# Side-chain swaps in a minibinder against bacterial thioredoxin

The starting design is an 81-residue minibinder that rests its first helix and fourth strand against bacterial thioredoxin. All structures and binding outcomes here are computed, and none is measured.

Target sequence: MDHPLHLRCPHCEAMNRLPAARLGEAPNCGRCGQPLLDGRPVELGDADFDAAVGAHPLPVLVDFWAPWCGPCRAMAPAFEQAGRALAGRALLVKVNSDDNPQLAARFGIRSIPTLVRLERGEETDRHSGAIPAQSIQQFARAAG

Starting binder: RREFYDVEIRFRFGRKRPDGEIVVRVRRFPARPEGIFRRLHEEHLRILRREYERRGLPFDPDDEAFFDPNSAEVRFEPVRR

A model of the two together, with the target as the first chain:
């Protein structure tokens, strides 16, 4: 039995709904035709976060950032690089903390940037502070 | 309802002192829990201006000789009542 997953297209931002069993079929976006799981980070917010990550079968890395935060912006290329290396193995998500106060409060974000690792919607680890792409990739690996 | 936070903001000086860093600590910064990031966004330049004035340094947020706007790092902790 499959339950639907909600995947935001990293290319056109359309929300796609598909059965979890179809993740292994290299699904394409229904709006733009581009691959849904190519490792590019997707932006999510208070309104669409749970639908996208709550039942996601892969580990989810969430980068909580804000536009006025220099180290957050400096880490963005490293997060994208890690995403390409993790294509098919993790979902990378960015949350703008200025615009999404409910998520920031819910996860108790007290410094930025902060990376949070989720597995099936549940936090399993976090890291505060900017880190390079190799460290982001290591953070994505489930230790247990 | 407002809470209080101890806030630490770190900035680099800019081109005149590229290795320099300013660390500003603000005690009991008032904000609603769901609004702390936006409040800090709104207030951080005013907080930094006061610190530059206290140190006798020129502050112009548009002049990168003395202020690196891309270096801000913030952290905060709630304060018990």
């Amino acid at each position: 039995m499959d339950h639907p997953l909600h995947l935001r297209c990293p290319h056109c931002e359309a929300m796609n709904r598909l059965p979890a069993a179809r993740l292994g079929e290299a699904p394409n976006c229904g709006r733009c035709g581009q691959p849904l799981l190519d490792g590019r980070p997707v932006e999510l917010g208070d309104a669409d976060f749970d639908a996208a990550v709550g039942a996601h079968p892969l580990p989810v890395l969430v980068d909580f950032w804000a536009p006025w935060c220099g180290p957050c912006r400096a880490m963005a290329p490293a997060f994208e690089q890690a995403g390409r290396a993790l294509a098919g193995r993790a979902l990378l998500v960015k949350v703008n903390s200025d615009d999404n106060p409910q998520l920031a409060a819910r996860f108790g974000i007290r410094s930025i940037p902060t990376l949070v690792r989720l597995e099936r919607g549940e936090e399993t680890d976090r890291h505060s502070g900017a880190i390079p792409a190799q460290s982001i990739q290591q953070f994505a690996r489930a230790a247990g | 309802r407002r809470e209080f936070y101890d806030v630490e903001i770190r900035f680099r000086f800019g081109r005149k002192r590229p290795d320099g860093e300013i660390v500003v600590r603000v005690r009991r910064f008032p904000a609603r829990p769901e609004g702390i990031f936006r409040r800090l966004h709104e207030e951080h330049l005013r907080i930094l201006r006061r610190e530059y004035e206290r140190r006798g340094l020129p502050f112009d947020p548009d002049d990168e000789a003395f202020f690196d706007p891309n270096s801000a790092e913030v952290r905060f902790e709630p304060v018990r009542r």

On the binder's helix, Phe37 sits among target Ser97, Ala104, Ile109 and Ile112. Binder Leu40, His41 and His44 gather around target Trp68, while binder Arg38 reaches target Asp98 and Asp99. Along the strand, binder residues 74 to 78 run from target Trp68 to Arg110. Each mutant is compared with its parent, the best design up to that point.

## 1. H41R+P69E+R75S

Binder His41 contacts target Trp68 and hydrogen-bonds to Asp98, Pro69 grazes target Arg73, and Arg75 leans on target Ser111. The variant is predicted to be better able to bind, and becomes the parent.

Arg41 keeps target Trp68 and forms a salt bridge with Asp98. Binder Phe67 and Ala72 now engage target Trp68, and Asp68 pairs with target Arg73, although Arg38 loses its salt bridge. The new charge pairs may help, but no swap is isolated.

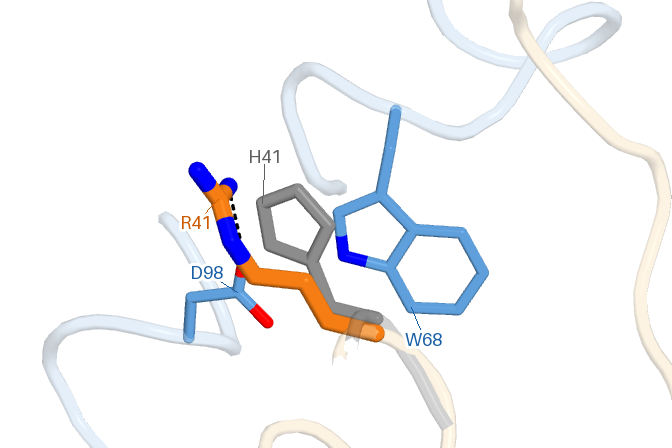
H41R beside target Trp68 and Asp98, with the old side chain gray, the new one orange and target residues blue. Throughout, dashed lines are the polar contacts of just the one model drawn; only those that persist from model to model count as bonds in the text.

## 2. S71Y+V74M+E77S

Binder Ser71 skims target residues 68 to 70, Val74 contacts target Trp68 and Ile112, and Glu77 pairs with target Arg110. These swaps are expected to weaken the complex greatly.

No reliable binding arrangement emerges. Two larger side chains may crowd the target loop, while serine cannot keep the salt bridge.

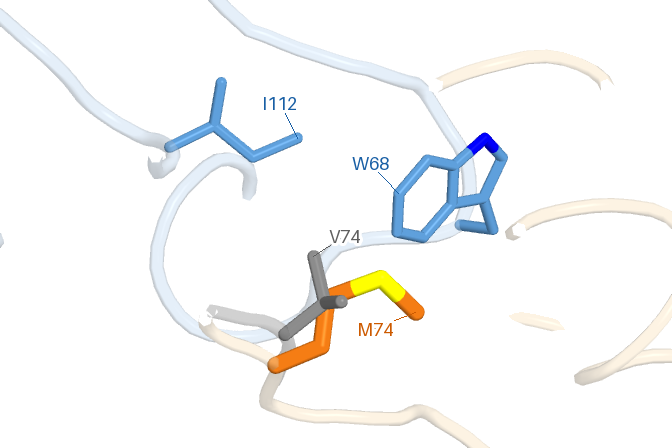
V74M beside target Trp68 and Ile112.

## 3. E73W+F76Q

Binder Glu73 rests on target Pro71, and Phe76 on target Ile109 and Arg110. The predicted call is reduced binding.

Trp73 gains no new partner. Gln76 keeps the backbone hydrogen bond to target Arg110 but trades packing against Ile109 for a hydrogen bond, perhaps poor compensation for an aromatic ring.

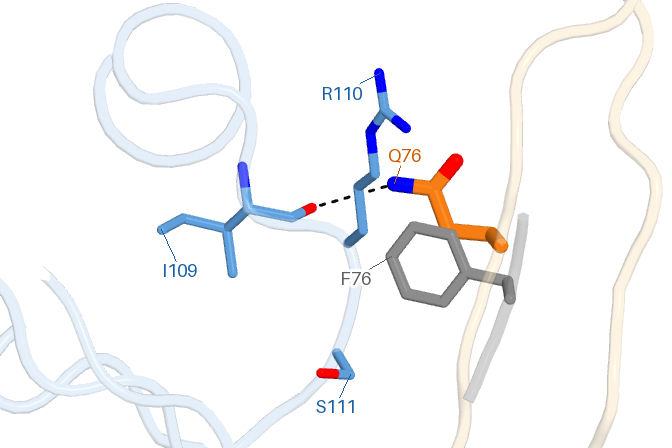
F76Q with target Ile109, Arg110 and Ser111.

## 4. R41Y+F67R+V74E

Binder Arg41, Phe67 and Val74 all contact target Trp68, and Arg41 also pairs with target Asp98. This mutant is modelled as far less able to bind.

Its placement is uncertain. Losing a salt bridge while putting two charges beside the tryptophan's largely nonpolar ring is a plausible cause.

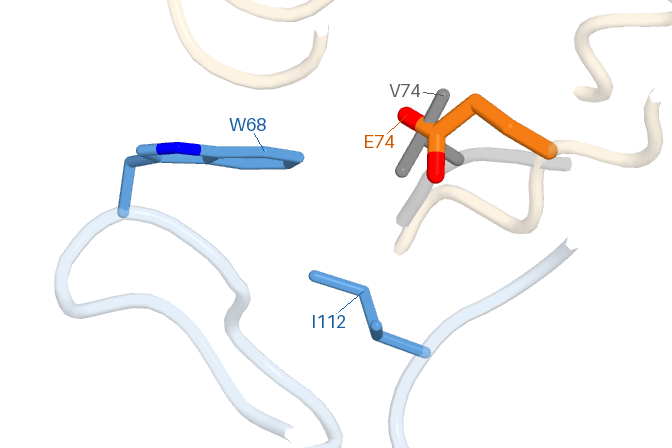
V74E near target Trp68 and Ile112.

## 5. F37M+D68Y+F76M

Binder Phe37 nestles between target Trp68, Ala104 and nearby isoleucines, Asp68 pairs with target Arg73, and Phe76 lies against target Ile109 and Arg110. A much weaker complex is expected.

The new contacts cannot be trusted. Flexible methionines may replace flat rings poorly, and tyrosine lacks aspartate's charge.

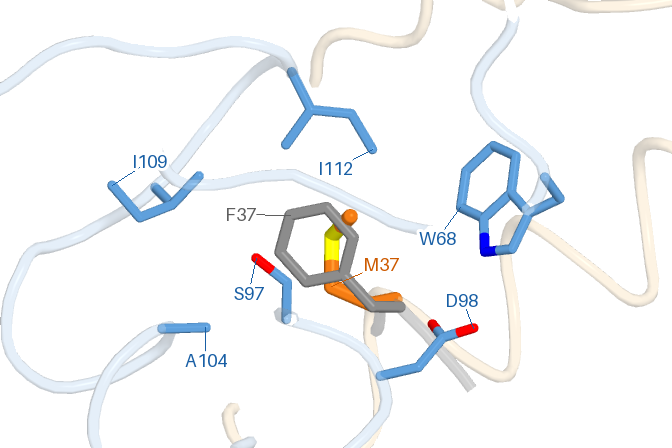
F37M among target Trp68, Ala104, Ile109 and Ile112.

## 6. V26Y+E34G

Binder Val26, on the second strand, has no lasting target contact, while loop residue Glu34 rests on target Pro101. The prediction is essentially unchanged binding, so the parent stays.

Tyr26 remains off the interface and Gly34 only brushes target Pro101. Binder Phe67 gains target Arg73 as Val74 loses target Ile112, shifts that may cancel.

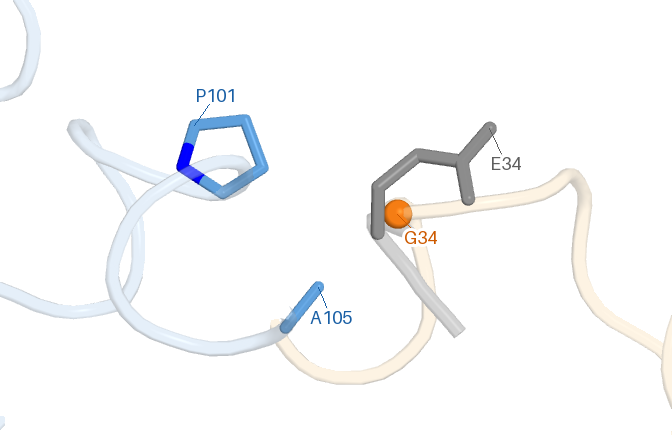
E34G beside target Pro101 and Ala105.

## 7. V26F+E34V

The same binder residues change: Val26, off the interface, and Glu34, against target Pro101. The variant is predicted to be far better able to bind, and both swaps are carried forward.

Val34 contacts target Pro101 and Gln102, while binder Phe76 loses target Ile109. Since glycine also removed the charge without a gain, valine's nonpolar surface may be what suits this target helix. Phe26 makes no steady target contact but could contribute through the fold.

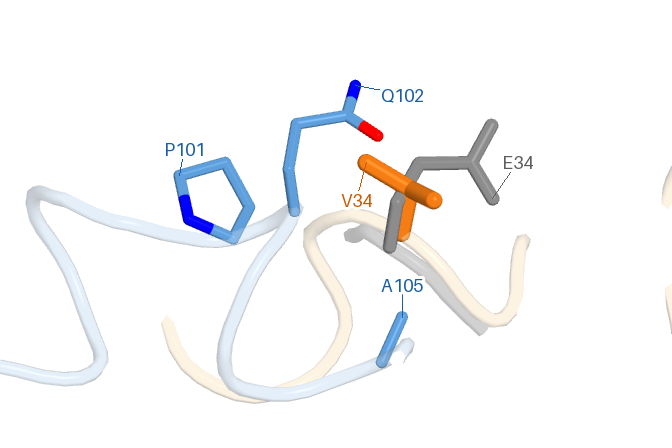
E34V with target Pro101, Gln102 and Ala105.

## 8. R41V+F76R

Binder Arg41 spans target Trp68 and Asp98, and Phe76 lies along target Arg110. The pair of swaps is expected to weaken the complex severely.

The mutant finds no dependable position. Valine cannot form the salt bridge, and Arg76 probably repels target Arg110.

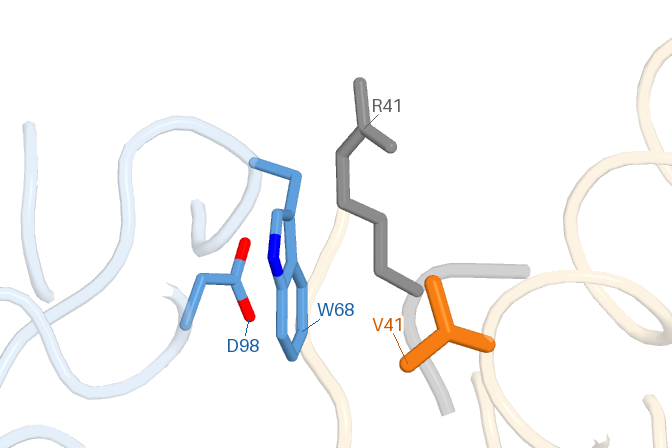
R41V, overlaid on the parent's pose, with target Trp68 and Asp98.

## 9. E64P+A72P+V74I

Binder Glu64 grazes target Arg73, Ala72 makes backbone hydrogen bonds with target Trp68 and Gly70, and Val74 touches that tryptophan. The predicted call is sharply reduced binding.

Pro72 and Ile74 still contact target Trp68, and Pro64 has no steady partner. Position 72 loses its backbone bonds, a likely cause, since proline lacks an amide hydrogen and constrains the chain.

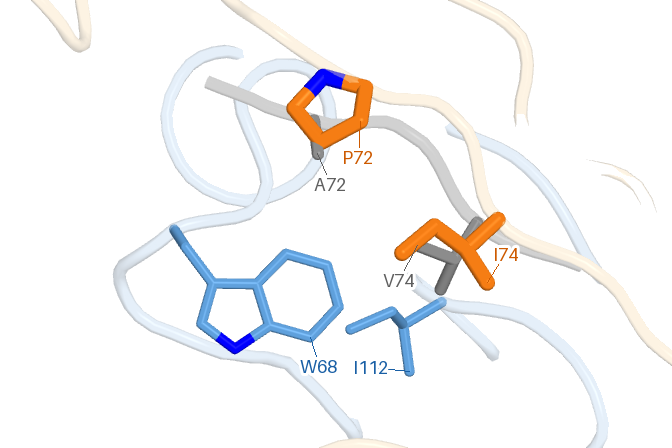
A72P+V74I beside target Trp68 and Ile112.

## 10. F67M+E73F+P78W

Binder Phe67 contacts target Pro67, Trp68 and Arg73, Glu73 meets target Pro71, and Pro78 meets target Arg110. This mutant is modelled as much less able to bind.

Phe73 adds target Ser111, but Met67 and Trp78 disengage, and binder Phe37 loses target Trp68. Lost packing at both ends of the strand probably outweighs the gain.

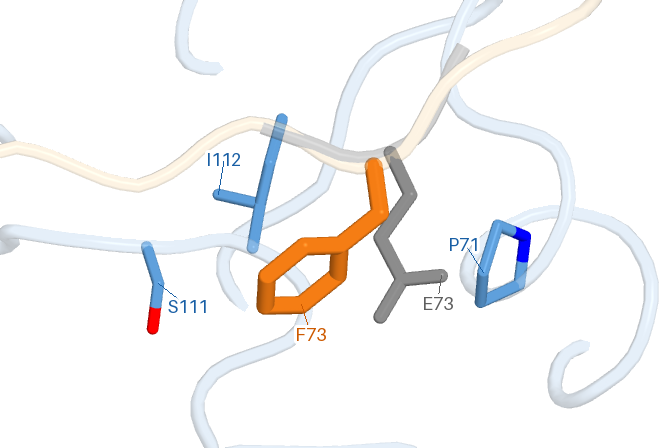
E73F with target Pro71, Ser111 and Ile112.

## 11. D68Q+S75Q+P78Q

Binder Asp68 pairs with target Arg73, Ser75 skims target Arg110 and Ser111, and Pro78 rests on target Arg110. The complex is expected to be far weaker.

All three glutamines make only glancing contact. Binder His44 gains target Trp68, apparently too little to replace the salt bridge and the proline's packing.

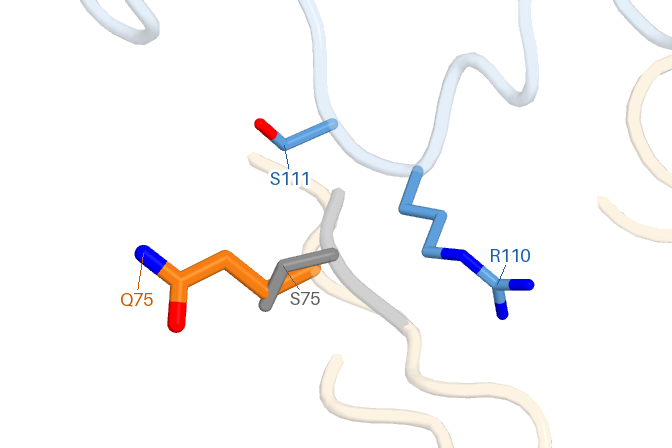
S75Q near target Arg110 and Ser111.

## 12. R41H+A72D+E73K

Binder Arg41 pairs with target Asp98, Ala72 bonds to the backbone of target Trp68 and Gly70, and Glu73 touches target Pro71. The prediction is a large loss of binding.

No clear pose results. Histidine at 41 was compatible with the starting interface, so the new charges against the target loop may compound the loss of the salt bridge.

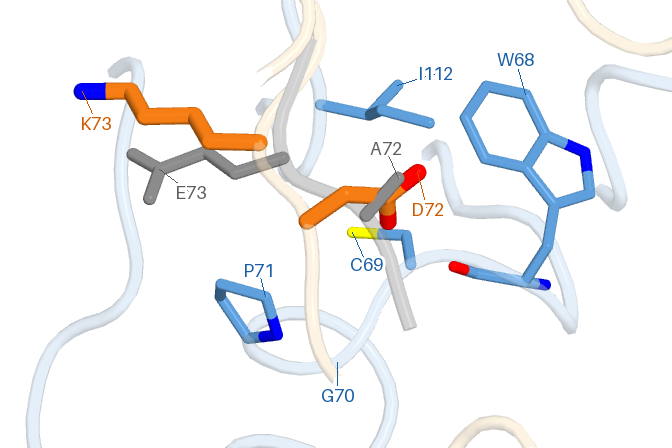
A72D+E73K beside target Trp68, Cys69, Gly70 and Pro71.

## 13. R38K+F76L+E77G

Binder Arg38 hydrogen-bonds to the backbone of target Asp98, while Phe76 and Glu77 hold target Arg110. The variant is predicted to be far less able to bind.

Lys38 scarcely reaches target Asp98. Leu76 and Gly77 make backbone bonds to target Arg110, but the salt bridge and binder Pro78's contact disappear, suggesting that backbone bonds alone hold this arginine poorly.

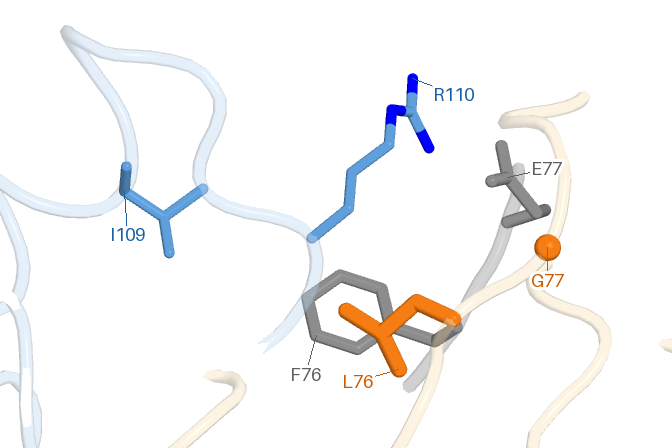
F76L+E77G with target Ile109 and Arg110.

## 14. E3D+H44I+E64P

Binder Glu3 is off the interface, His44 only brushes target Trp68, and Glu64 grazes target Arg73. These swaps are expected to strengthen the complex, and the mutant becomes the parent.

Ile44 settles against target Trp68, while Asp3 and Pro64 make no steady contact and binder Ala72 loses its bond to target Gly70. Better nonpolar cover of the tryptophan is a plausible reason, though not isolated. Pro64 is tolerated here, which points to the strand swaps in mutant 9.

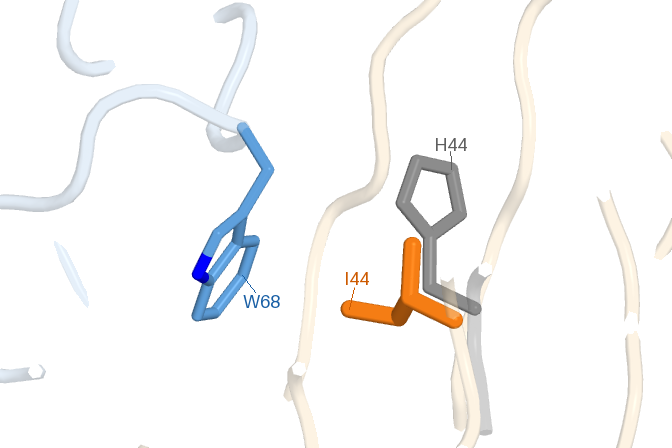
H44I beside target Trp68.

## 15. V34M+R41E+F76N

Binder Val34 contacts target Pro101 and Ala105, Arg41 pairs with target Asp98, and Phe76 lines target Arg110. The predicted call is greatly reduced binding.

The binder cannot be placed with confidence. Glu41 would face the acidic target Asp98, so repulsion probably adds to the loss of the ring at 76.

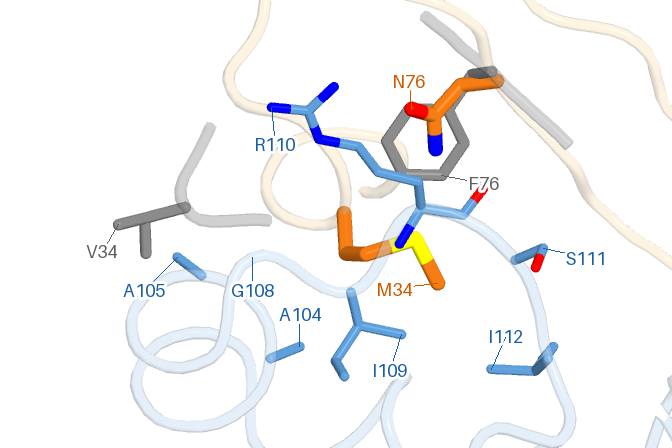
V34M+F76N, overlaid on the parent's pose, with target Ala105, Ile109 and Arg110.

## 16. F37A+R38Q+D68N

Binder Phe37 covers the patch around target Ile109, Arg38 pairs with target Asp99, and Asp68 with target Arg73. This mutant is modelled as much less able to bind.

Its docking is unresolved. Alanine likely leaves a hydrophobic gap, and neutral amides cannot preserve either charge pair.

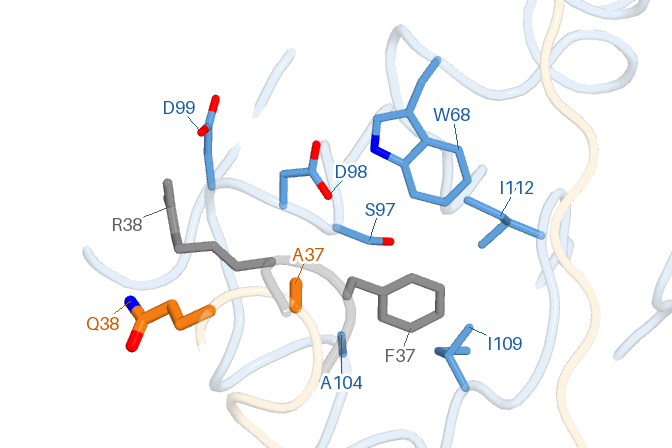
F37A+R38Q, overlaid on the parent's pose, with target Trp68, Asp98, Asp99 and Ile109.

## 17. V34A+F76L+E77D

Binder Val34 touches target Pro101 and Ala105, while Phe76 and Glu77 engage target Arg110. The swaps are expected to weaken the complex greatly.

Ala34 loses target Ala105, Leu76 loses the backbone bond, and Asp77 forms no salt bridge. Binder Arg38 also releases target Asp98 and Asp99. Each swap keeps its broad chemistry but shrinks, so reach appears to matter.

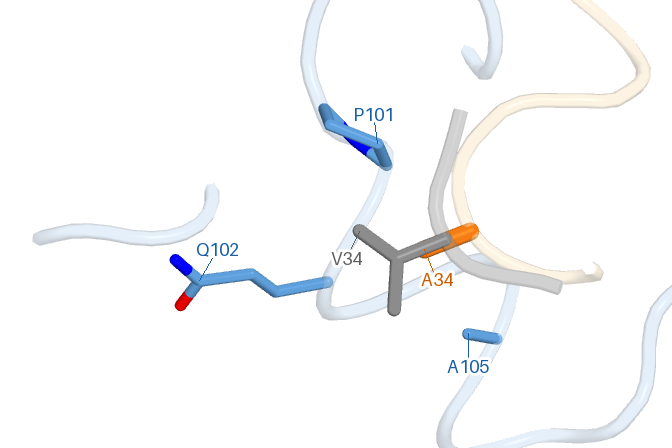
V34A near target Pro101, Gln102 and Ala105.

## 18. F37N+V74Q+P78W

Binder Phe37 occupies the target's hydrophobic patch, Val74 contacts target Trp68, and Pro78 meets target Arg110. The prediction is a steep fall in binding.

No trustworthy pose emerges. Polar amides probably suit these nonpolar surfaces badly, as burying them costs hydrogen bonds to water.

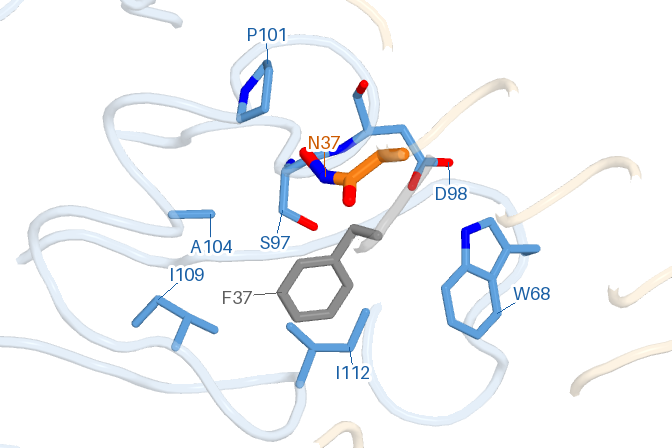
F37N among target Trp68, Ala104, Ile109 and Ile112.

## 19. G35F+S71I

Binder Gly35 lightly touches target Pro101, and Ser71 skims target residues 68 to 70. The variant is predicted to be far less able to bind.

Ile71 and binder Ala72 engage target Gly70, and Phe76 regains target Ile109. However, Phe35 finds no partner, Val34 loses target Pro101, and Arg38 loses both target aspartates. Replacing the flexible glycine may distort the loop leading into the helix.

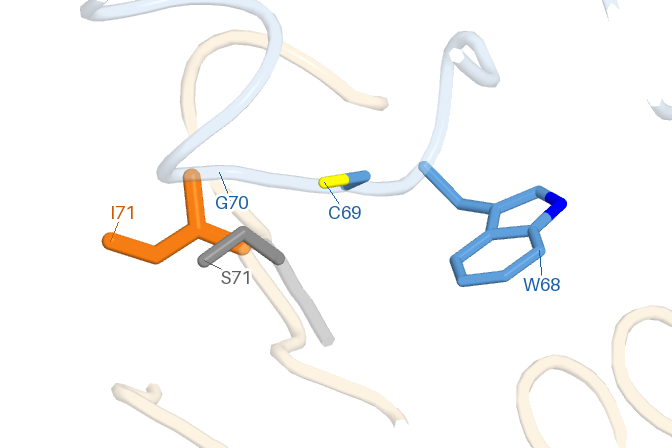
S71I beside target Trp68, Cys69 and Gly70.

## The final design and what the target favors

The best design is mutant 14, carrying E3D+V26F+E34V+H41R+H44I+E64P+P69E+R75S. It is predicted to bind far better than the start, with a confidently modelled interface.

Final binder: RRDFYDVEIRFRFGRKRPDGEIVVRFRRFPARPVGIFRRLREEILRILRREYERRGLPFDPDDPAFFDENSAEVSFEPVRR

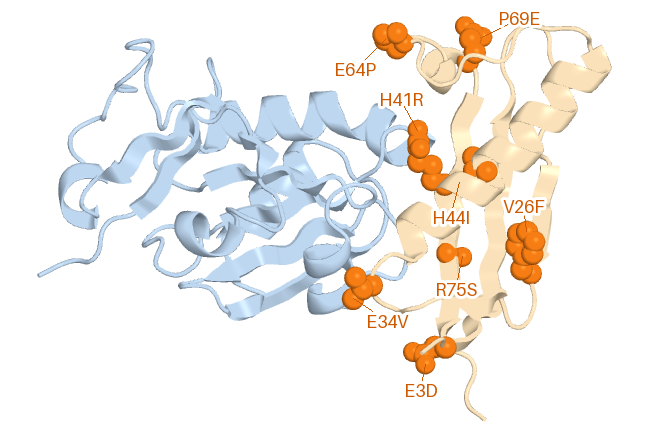
The final complex, with the target pale blue, the binder pale orange and side chains that differ from the start as orange spheres.

The predictions favor nonpolar cover for target Trp68, supplied by binder Phe37, Ile44, Phe67 and Val74, with the ring at 37 also reaching target Ala104, Ile109 and Ile112. They favor a compact hydrophobic residue at binder position 34 against target Pro101. Around this core, charges are matched: binder Arg38 and Arg41 to target Asp99 and Asp98, binder Asp68 to target Arg73, and binder Glu77 to target Arg110. Binder Ala72 and Phe76 anchor the strand through backbone hydrogen bonds, and the rings of Phe76 and Pro78 rest against target Arg110.

Because the swaps come in groups, each single-position preference is an inference. Taken together, the predictions argue against polar residues at binder positions 37 and 74, removed or shortened charge partners, proline at 72, bulk at 35, and giving up the phenylalanines at 37, 67 and 76.